User: What chemical problem does this site on an HPt domain-containing protein from Alphaproteobacteria pose for a binder?

Expert: Its helices expose leucines and a valine among acidic, basic and small polar side chains. A binder has to cover the greasy surface while giving nearby polar groups partners or leaving them in water.

User: Here is the target: MSDMLCEETLNELVEQVGAELVATLLVDLADDAGGRVANMQNLLAANDMDELRKEAHTLKSSTGTLGLTLLSEQAAIIERKLVTGEGPEVAPIVPELTKLLEDGLAAANIWIADKV

And the starting minibinder, 70 residues long: SKFAYLSRRFLLEAAEALKREIPPDEFARRVREFIEEFGDDDEDDEEDFDRIMEQLLRALRRIRRRRRRR

Co-folded model of the target and the binder:
Amino acid sequence: MSDMLCEETLNELVEQVGAELVATLLVDLADDAGGRVANMQNLLAANDMDELRKEAHTLKSSTGTLGLTLLSEQAAIIERKLVTGEGPEVAPIVPELTKLLEDGLAAANIWIADKV
Amino acid sequence: SKFAYLSRRFLLEAAEALKREIPPDEFARRVREFIEEFGDDDEDDEEDFDRIMEQLLRALRRIRRRRRRR
Repeated sequence: MSDMLCEETLNELVEQVGAELVATLLVDLADDAGGRVANMQNLLAANDMDELRKEAHTLKSSTGTLGLTLLSEQAAIIERKLVTGEGPEVAPIVPELTKLLEDGLAAANIWIADKV
Repeated sequence: SKFAYLSRRFLLEAAEALKREIPPDEFARRVREFIEEFGDDDEDDEEDFDRIMEQLLRALRRIRRRRRRR
């Protein structure tokens, strides 16, 4: 069981709402989170910390809802640091989000293939 | 948490909409009423609920198009 993907979360969702909806939401998340991570890198470069905080909040919630736990945890760290005035400390974290997303989506794609 | 609970409720509403073939516009109206009635004063959570609603709406429309082609 991968730390990048909480299969328990996804399996519970499938039991409650069906595999078709969960798989569709994961596919939509891939596009949405990809754009959001790219936007966060741009916001960091522009020093737009308020918008960066808002994007981190959304990334945390959307990825956490669908079981991308490691990425959600990093997004939560970014949000927390920006809320507490520790904005410069997010600079080394934000660039790593792309790899975490790629790894999380790879795990999700494997999970989807097993269910469809 | 309150966010996790409400987001799960929205997913359940979406599943019901697929099962009973509720039109996407009616689904969106029901979810927006939940956001207005049970959402709190937290501005960040309200924006997240709106985004979740739009993502579910997109997913419902995509699933319905696929089902009609089969």

How do they meet?

Expert: Through the binder's first and third helices. All structures and changes in binding here are computed, not measured.

User: Take R8T/L12I/E21G. Binder Arg8 rests on target Leu13 and Gln16, hydrogen-bonding to the latter. Binder Leu12 also touches Gln16, and Glu21, in a loop, has no steady partner. Which way does predicted affinity move?

Expert: Sharply downward. Thr8 and Ile12 only graze the target, and Gly21 makes no lasting contact. Threonine probably lacks arginine's reach.

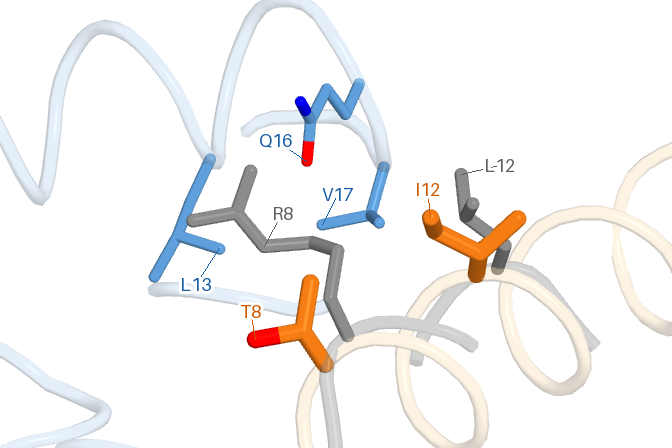
R8T and L12I near target Leu13, Gln16 and Val17, with old side chains gray, new ones orange and target residues blue. Only one of the repeated predictions is pictured each time, with dashes for its possible hydrogen bonds; a bond that most other predictions lack is treated as absent in the text.

User: In D44E/Q55S, binder Asp44 pairs with target Arg53 and touches His57, while binder Gln55 brushes target Leu25, Asp28 and Asp32. Does this variant bind less well than the start?

Expert: No, it is predicted to bind about as well, so the start stays. Glu44 keeps the salt bridge but leaves His57. Ser55 hydrogen-bonds to Asp28, whose salt bridge passes from binder Arg62 to Arg58. These trades may cancel.

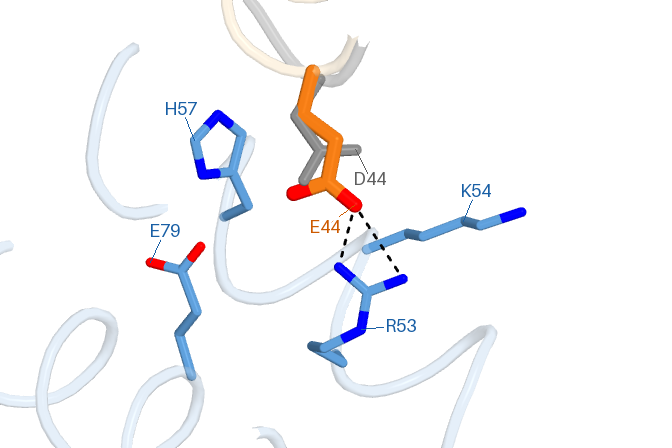
D44E beside target Arg53, Lys54, His57 and Glu79.

User: A15M/D44Q/R62Y changes binder residues that meet target Val17, Arg53 and Asp28, respectively. What is the consequence?

Expert: Greatly reduced predicted binding, with no reliable placement of the binder. Removing the charges from both salt bridges may contribute.

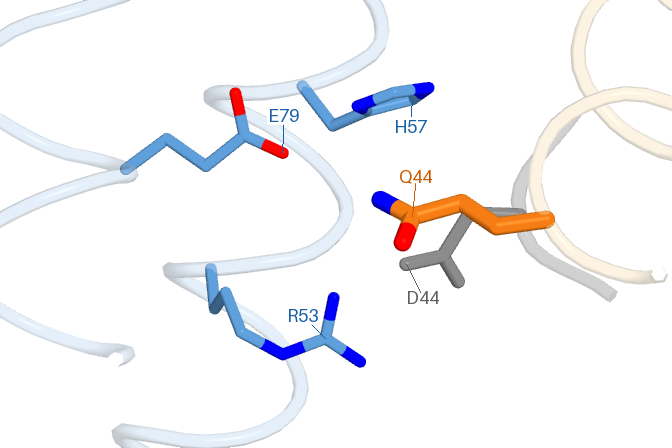
D44Q laid onto the earlier pose, near target Arg53, His57 and Glu79.

User: R8L/A15F/R51T/A59L alters binder Arg8 and Ala15 again, plus Arg51, on target Thr58 near Arg36, and Ala59, on target Thr24. Better or worse?

Expert: Far worse in the prediction, and the binding mode is uncertain. Large side chains may not fit where the alanines sit, and leucine cannot make Arg8's hydrogen bond.

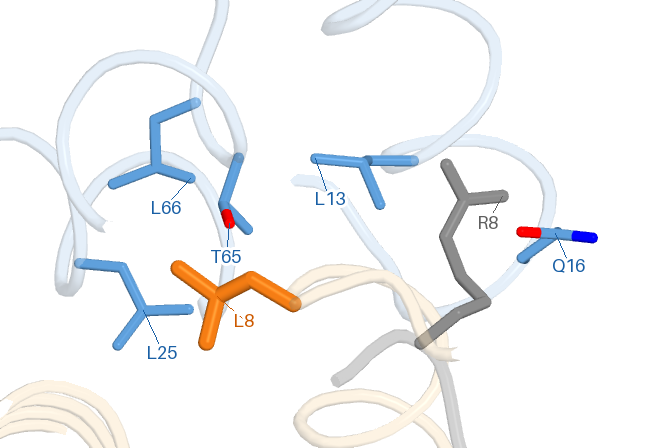
R8L laid onto the earlier pose, near target Leu13, Gln16, Leu25, Thr65 and Leu66.

User: Binder Phe3 lies against target Ser61, and binder Ala14 skims target Leu21. Gain, loss or no change from F3R/A14Q?

Expert: A large predicted loss. No dependable complex emerges, so contacts cannot explain it.

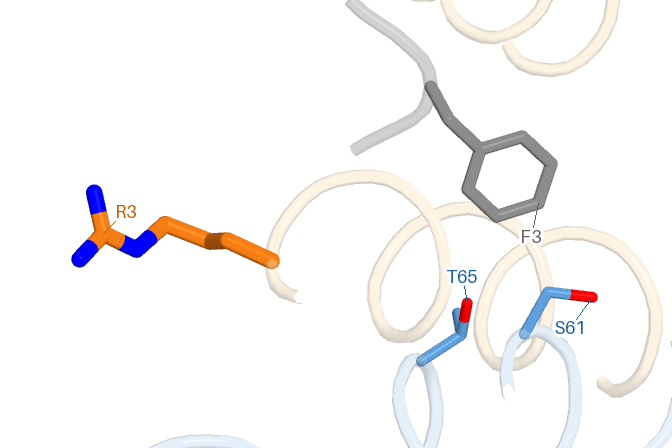
F3R laid onto the earlier pose, near target Ser61 and Thr65.

User: F3M/D44E/R66L/R67E revisits binder Phe3 and Asp44 and replaces two arginines that pair with target Glu20. Where does affinity go?

Expert: It is expected to drop steeply, and the pose is unresolved. Both salt bridges to Glu20 become impossible, and binder Glu67 could repel it.

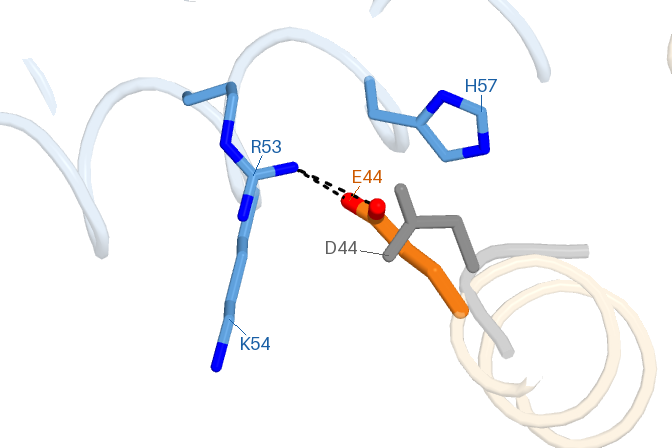
D44E with target Arg53, Lys54 and His57.

User: In L11I/R51L/Q55S, binder Leu11 touches target Leu13 and Leu25, Arg51 sits on target Thr58 near Arg36, and Gln55 brushes target Asp28. Does it bind less well?

Expert: No, it is predicted to bind better and becomes the best design so far. Ile11 covers target Val17 and Leu25, Leu51 meets target Leu29 and Asp32, and Ser55 hydrogen-bonds to Asp28, which again pairs with binder Arg58. Removing a positive charge near Arg36 plausibly helps, though no mutation is isolated.

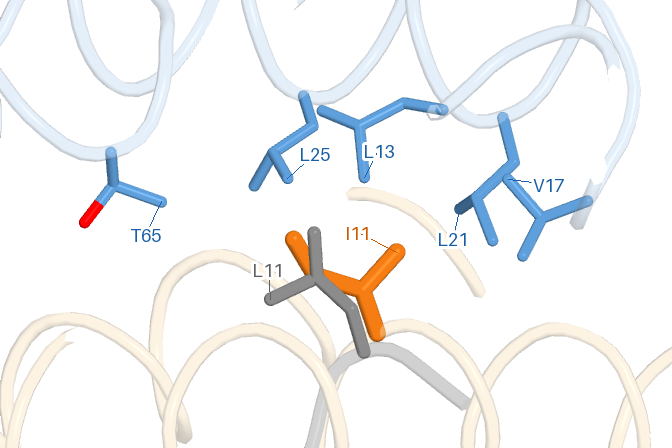
L11I among target Leu13, Val17, Leu21, Leu25 and Thr65.

User: Building on that, L18F/L56F/A59V enlarges binder residues touching target Leu21, Leu25 and Thr24, respectively. What happens to binding?

Expert: It is predicted to weaken greatly, with no convincing pose. The added bulk may hold the helices apart.

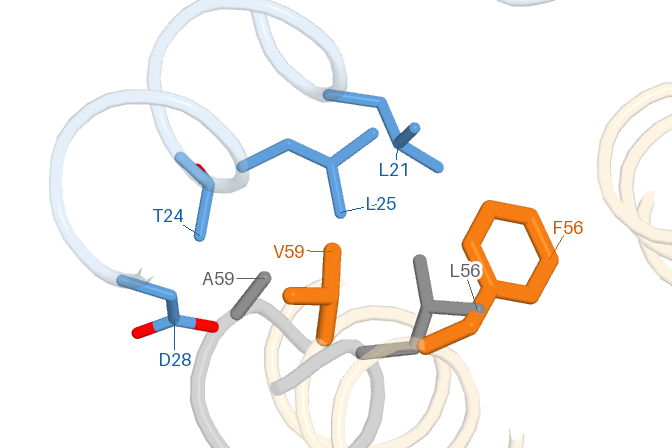
A59V and L56F near target Leu21, Thr24, Leu25 and Asp28.

User: Binder Arg8 now also pairs with target Glu12, Ser55 bonds to target Asp28, and Ile63 lies across target Glu20, Leu21 and Thr24. Is R8W/S55A/I63Q better or worse?

Expert: Much worse by prediction, without a trustworthy structure. It gives up a salt bridge, a hydroxyl and a nonpolar contact, any of which could matter.

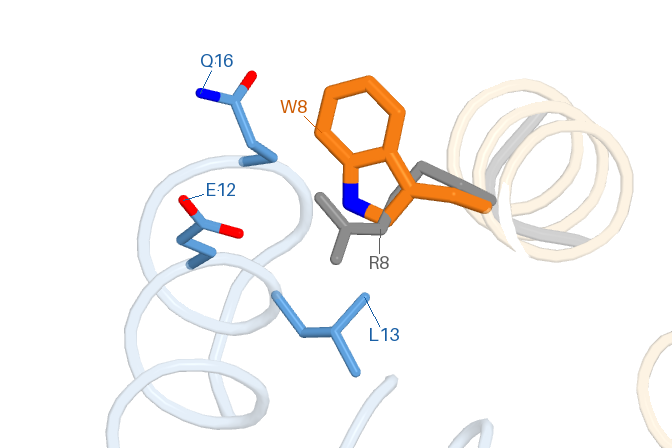
R8W near target Glu12, Leu13 and Gln16.

User: F3Y/F10E/D44E changes binder Phe3, on target Ser61, Asp44, paired with target Arg53, and Phe10, which has no steady target contact. Gain, loss or no change?

Expert: A heavy computed loss, with the placement uncertain. Glu44 was tolerated alongside Ser55, so suspicion falls more on the others. Phe10 might support the binder's own fold.

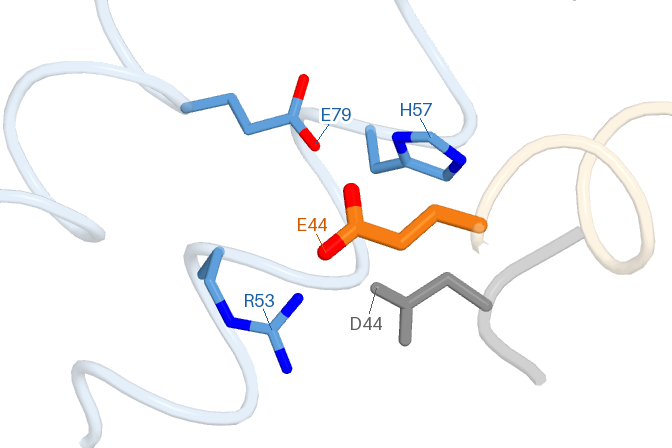
D44E near target Arg53, His57 and Glu79.

User: For A15E/D48Y/R67S, binder Ala15 touches target Val17, Asp48 hydrogen-bonds to target His57, Thr58 and Ser61, and Arg67 pairs with target Glu20. Which way does affinity shift?

Expert: Far downward in the prediction. Glu15 stays against Val17, and Ser67 loses its partner. Tyr48 reaches target Ser61, Ser62 and Thr65 but abandons the aspartate's hydrogen bonds, which a compact carboxylate seems better shaped to make.

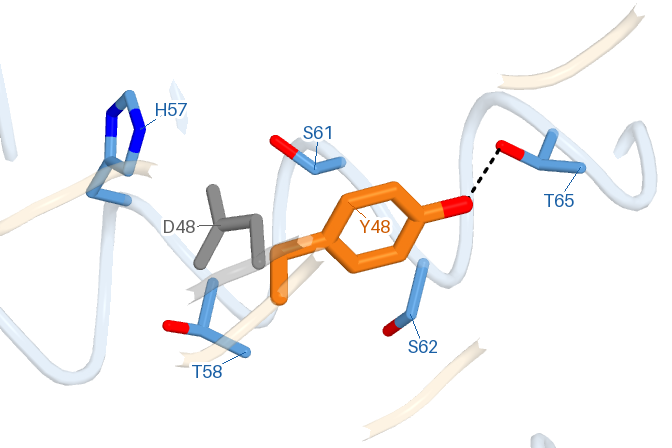
D48Y among target His57, Thr58, Ser61, Ser62 and Thr65.

User: D45E/S55G/L56F/R67K replaces binder residues that contact target His57, Asp28, Leu25 and Glu20, in that order. Does it bind less well?

Expert: Yes, it is expected to bind far less well, and no clear pose forms. Glycine may loosen the helix, and Phe56 may again be too large.

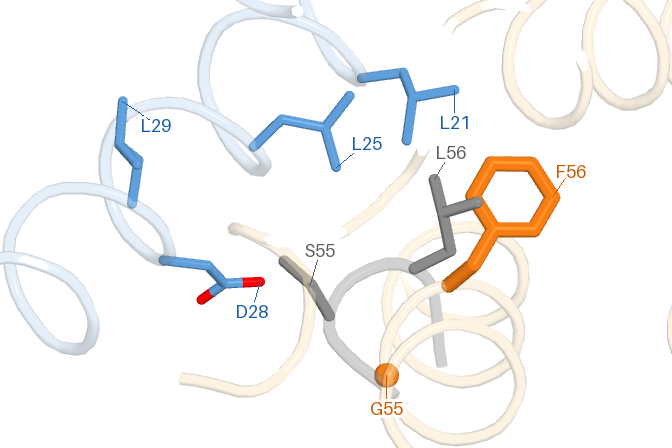
S55G and L56F near target Leu21, Leu25, Asp28 and Leu29.

User: R8H/S55K swaps binder Arg8, on target Glu12, Leu13 and Gln16, and Ser55, on target Asp28 and Leu29. How does binding respond?

Expert: Predicted binding is reduced. His8 retains only the hydrogen bond to Gln16, while Lys55 rests on Leu29 and target Asp32 without bonding to Asp28. The lost polar pairings probably account for it.

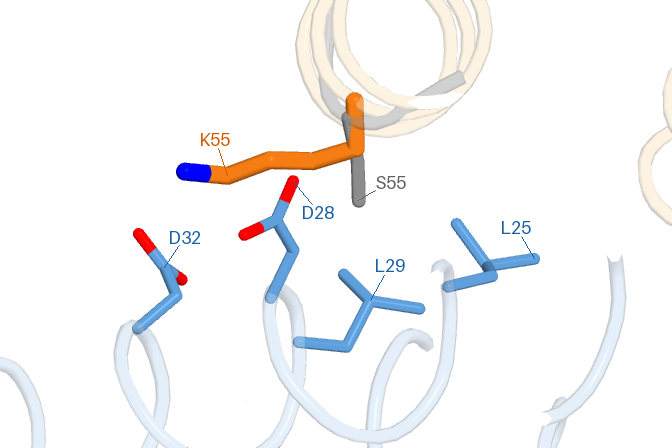
S55K near target Leu25, Asp28, Leu29 and Asp32.

User: In L12I/A15S/E43P/L60I, binder Leu12 and Ala15 both touch target Val17, while Glu43 and Leu60 have no steady target partners. Better or worse?

Expert: Better, by prediction, and all four carry forward. Ile12 and Ser15 still touch Val17, and the other two stay clear of the target. The contacts do not explain the gain.

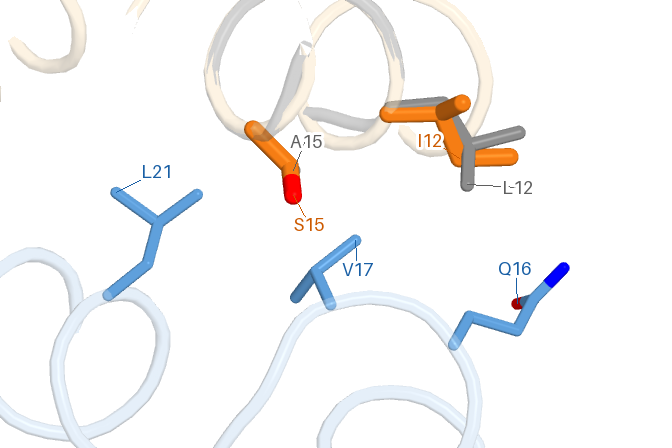
A15S and L12I near target Gln16, Val17 and Leu21.

User: S7A/R8T/D44E/L51A alters binder Arg8 and Asp44 again, along with Ser7, grazing target Thr65, and Leu51, on target Asp32. Gain, loss or no change?

Expert: A predicted loss. Ala7 and Glu44 keep their predecessors' contacts, but Thr8 gives up target Glu12 and Gln16, and Ala51 only skims target Thr58. Shortening those two side chains is the likely cost.

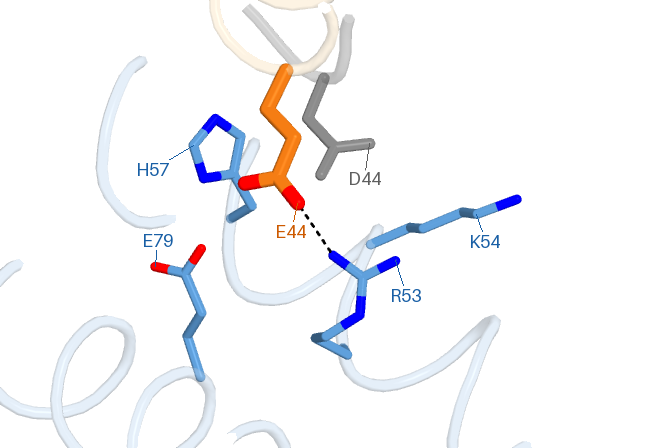
D44E alongside target Arg53, Lys54, His57 and Glu79.

User: Binder Ala4 has no steady contact, and Arg62 now lies on target Thr24. Which way does A4L/R62I move affinity?

Expert: Upward in the prediction, making it the best design so far. Leu4 reaches target Gly64 and Thr65, binder Ser7 settles against Thr65, and Ile62 keeps Thr24. Some contacts lapse elsewhere, but the newly covered patch may outweigh them. Neither mutation is tested alone.

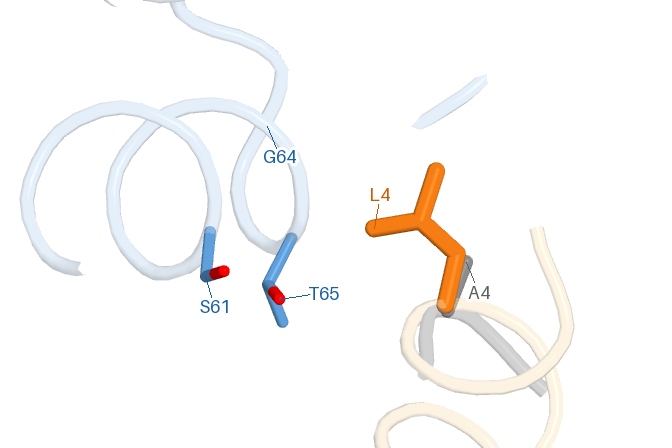
A4L near target Ser61, Gly64 and Thr65.

User: With I11R/D45N, binder Ile11 covers target Leu13, Val17 and Leu25, and Asp45 hydrogen-bonds to target His57. Does the variant bind less well?

Expert: Yes, predicted binding is far weaker. Asn45 keeps its hydrogen bond. Arg11 holds Leu25 and bonds to target Thr65 but leaves Leu13 and Val17, and binder Leu4 loses its contacts. A charge in this greasy patch is the likelier cause.

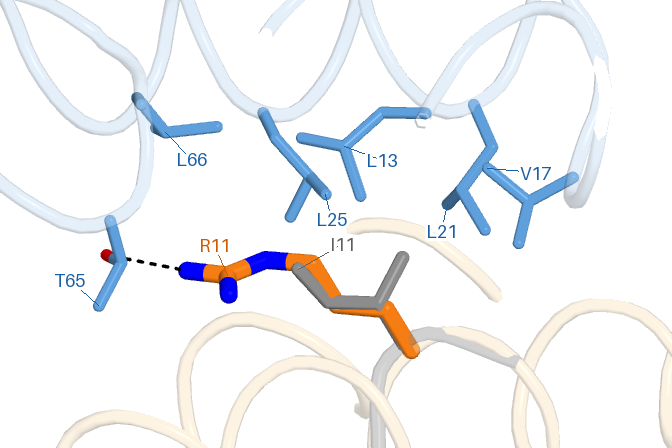
I11R among target Leu13, Val17, Leu21, Leu25, Thr65 and Leu66.

User: Which design is best overall?

Expert: The one carrying A4L/L11I/L12I/A15S/E43P/R51L/Q55S/L60I/R62I, with a confidently modelled interface and far better predicted binding than the start.

Its sequence is: SKFLYLSRRFIIEASEALKREIPPDEFARRVREFIEEFGDDDPDDEEDFDLIMESLLRAIRIIRRRRRRR

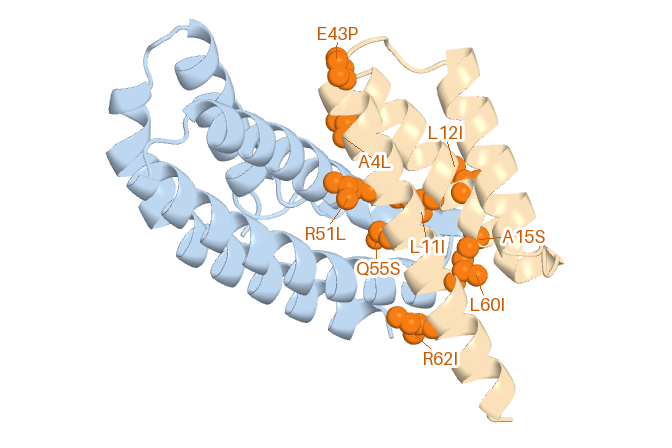
The whole final complex, with the target pale blue, the binder pale orange and side chains that differ from the start as orange spheres.

User: So what does this target want from a binder?

Expert: The predictions favor a nonpolar center: binder Ile11 on target Leu13, Val17 and Leu25, Leu56 on Leu25, and Ile63 on Leu21. Binder Phe3 and Leu4 extend the cover to target Ser61, Gly64 and Thr65, while binder positions 15 and 59 stay small against target Val17 and Thr24.

Around that center, they favor matched polar partners. Binder Arg8 reaches target Glu12 and Gln16, Ser55 and Arg58 hold target Asp28, and Arg66 and Arg67 pair with target Glu20. Binder Asp44, Asp45 and Asp48 serve target Arg53, His57, Thr58 and Ser61.

They argue against a charge at binder position 11, added bulk at 15, 48, 56 or 59, replacing Arg8 or Phe3, and probably a positive charge facing target Arg36. Because mutations always come in groups, each of these preferences is an inference.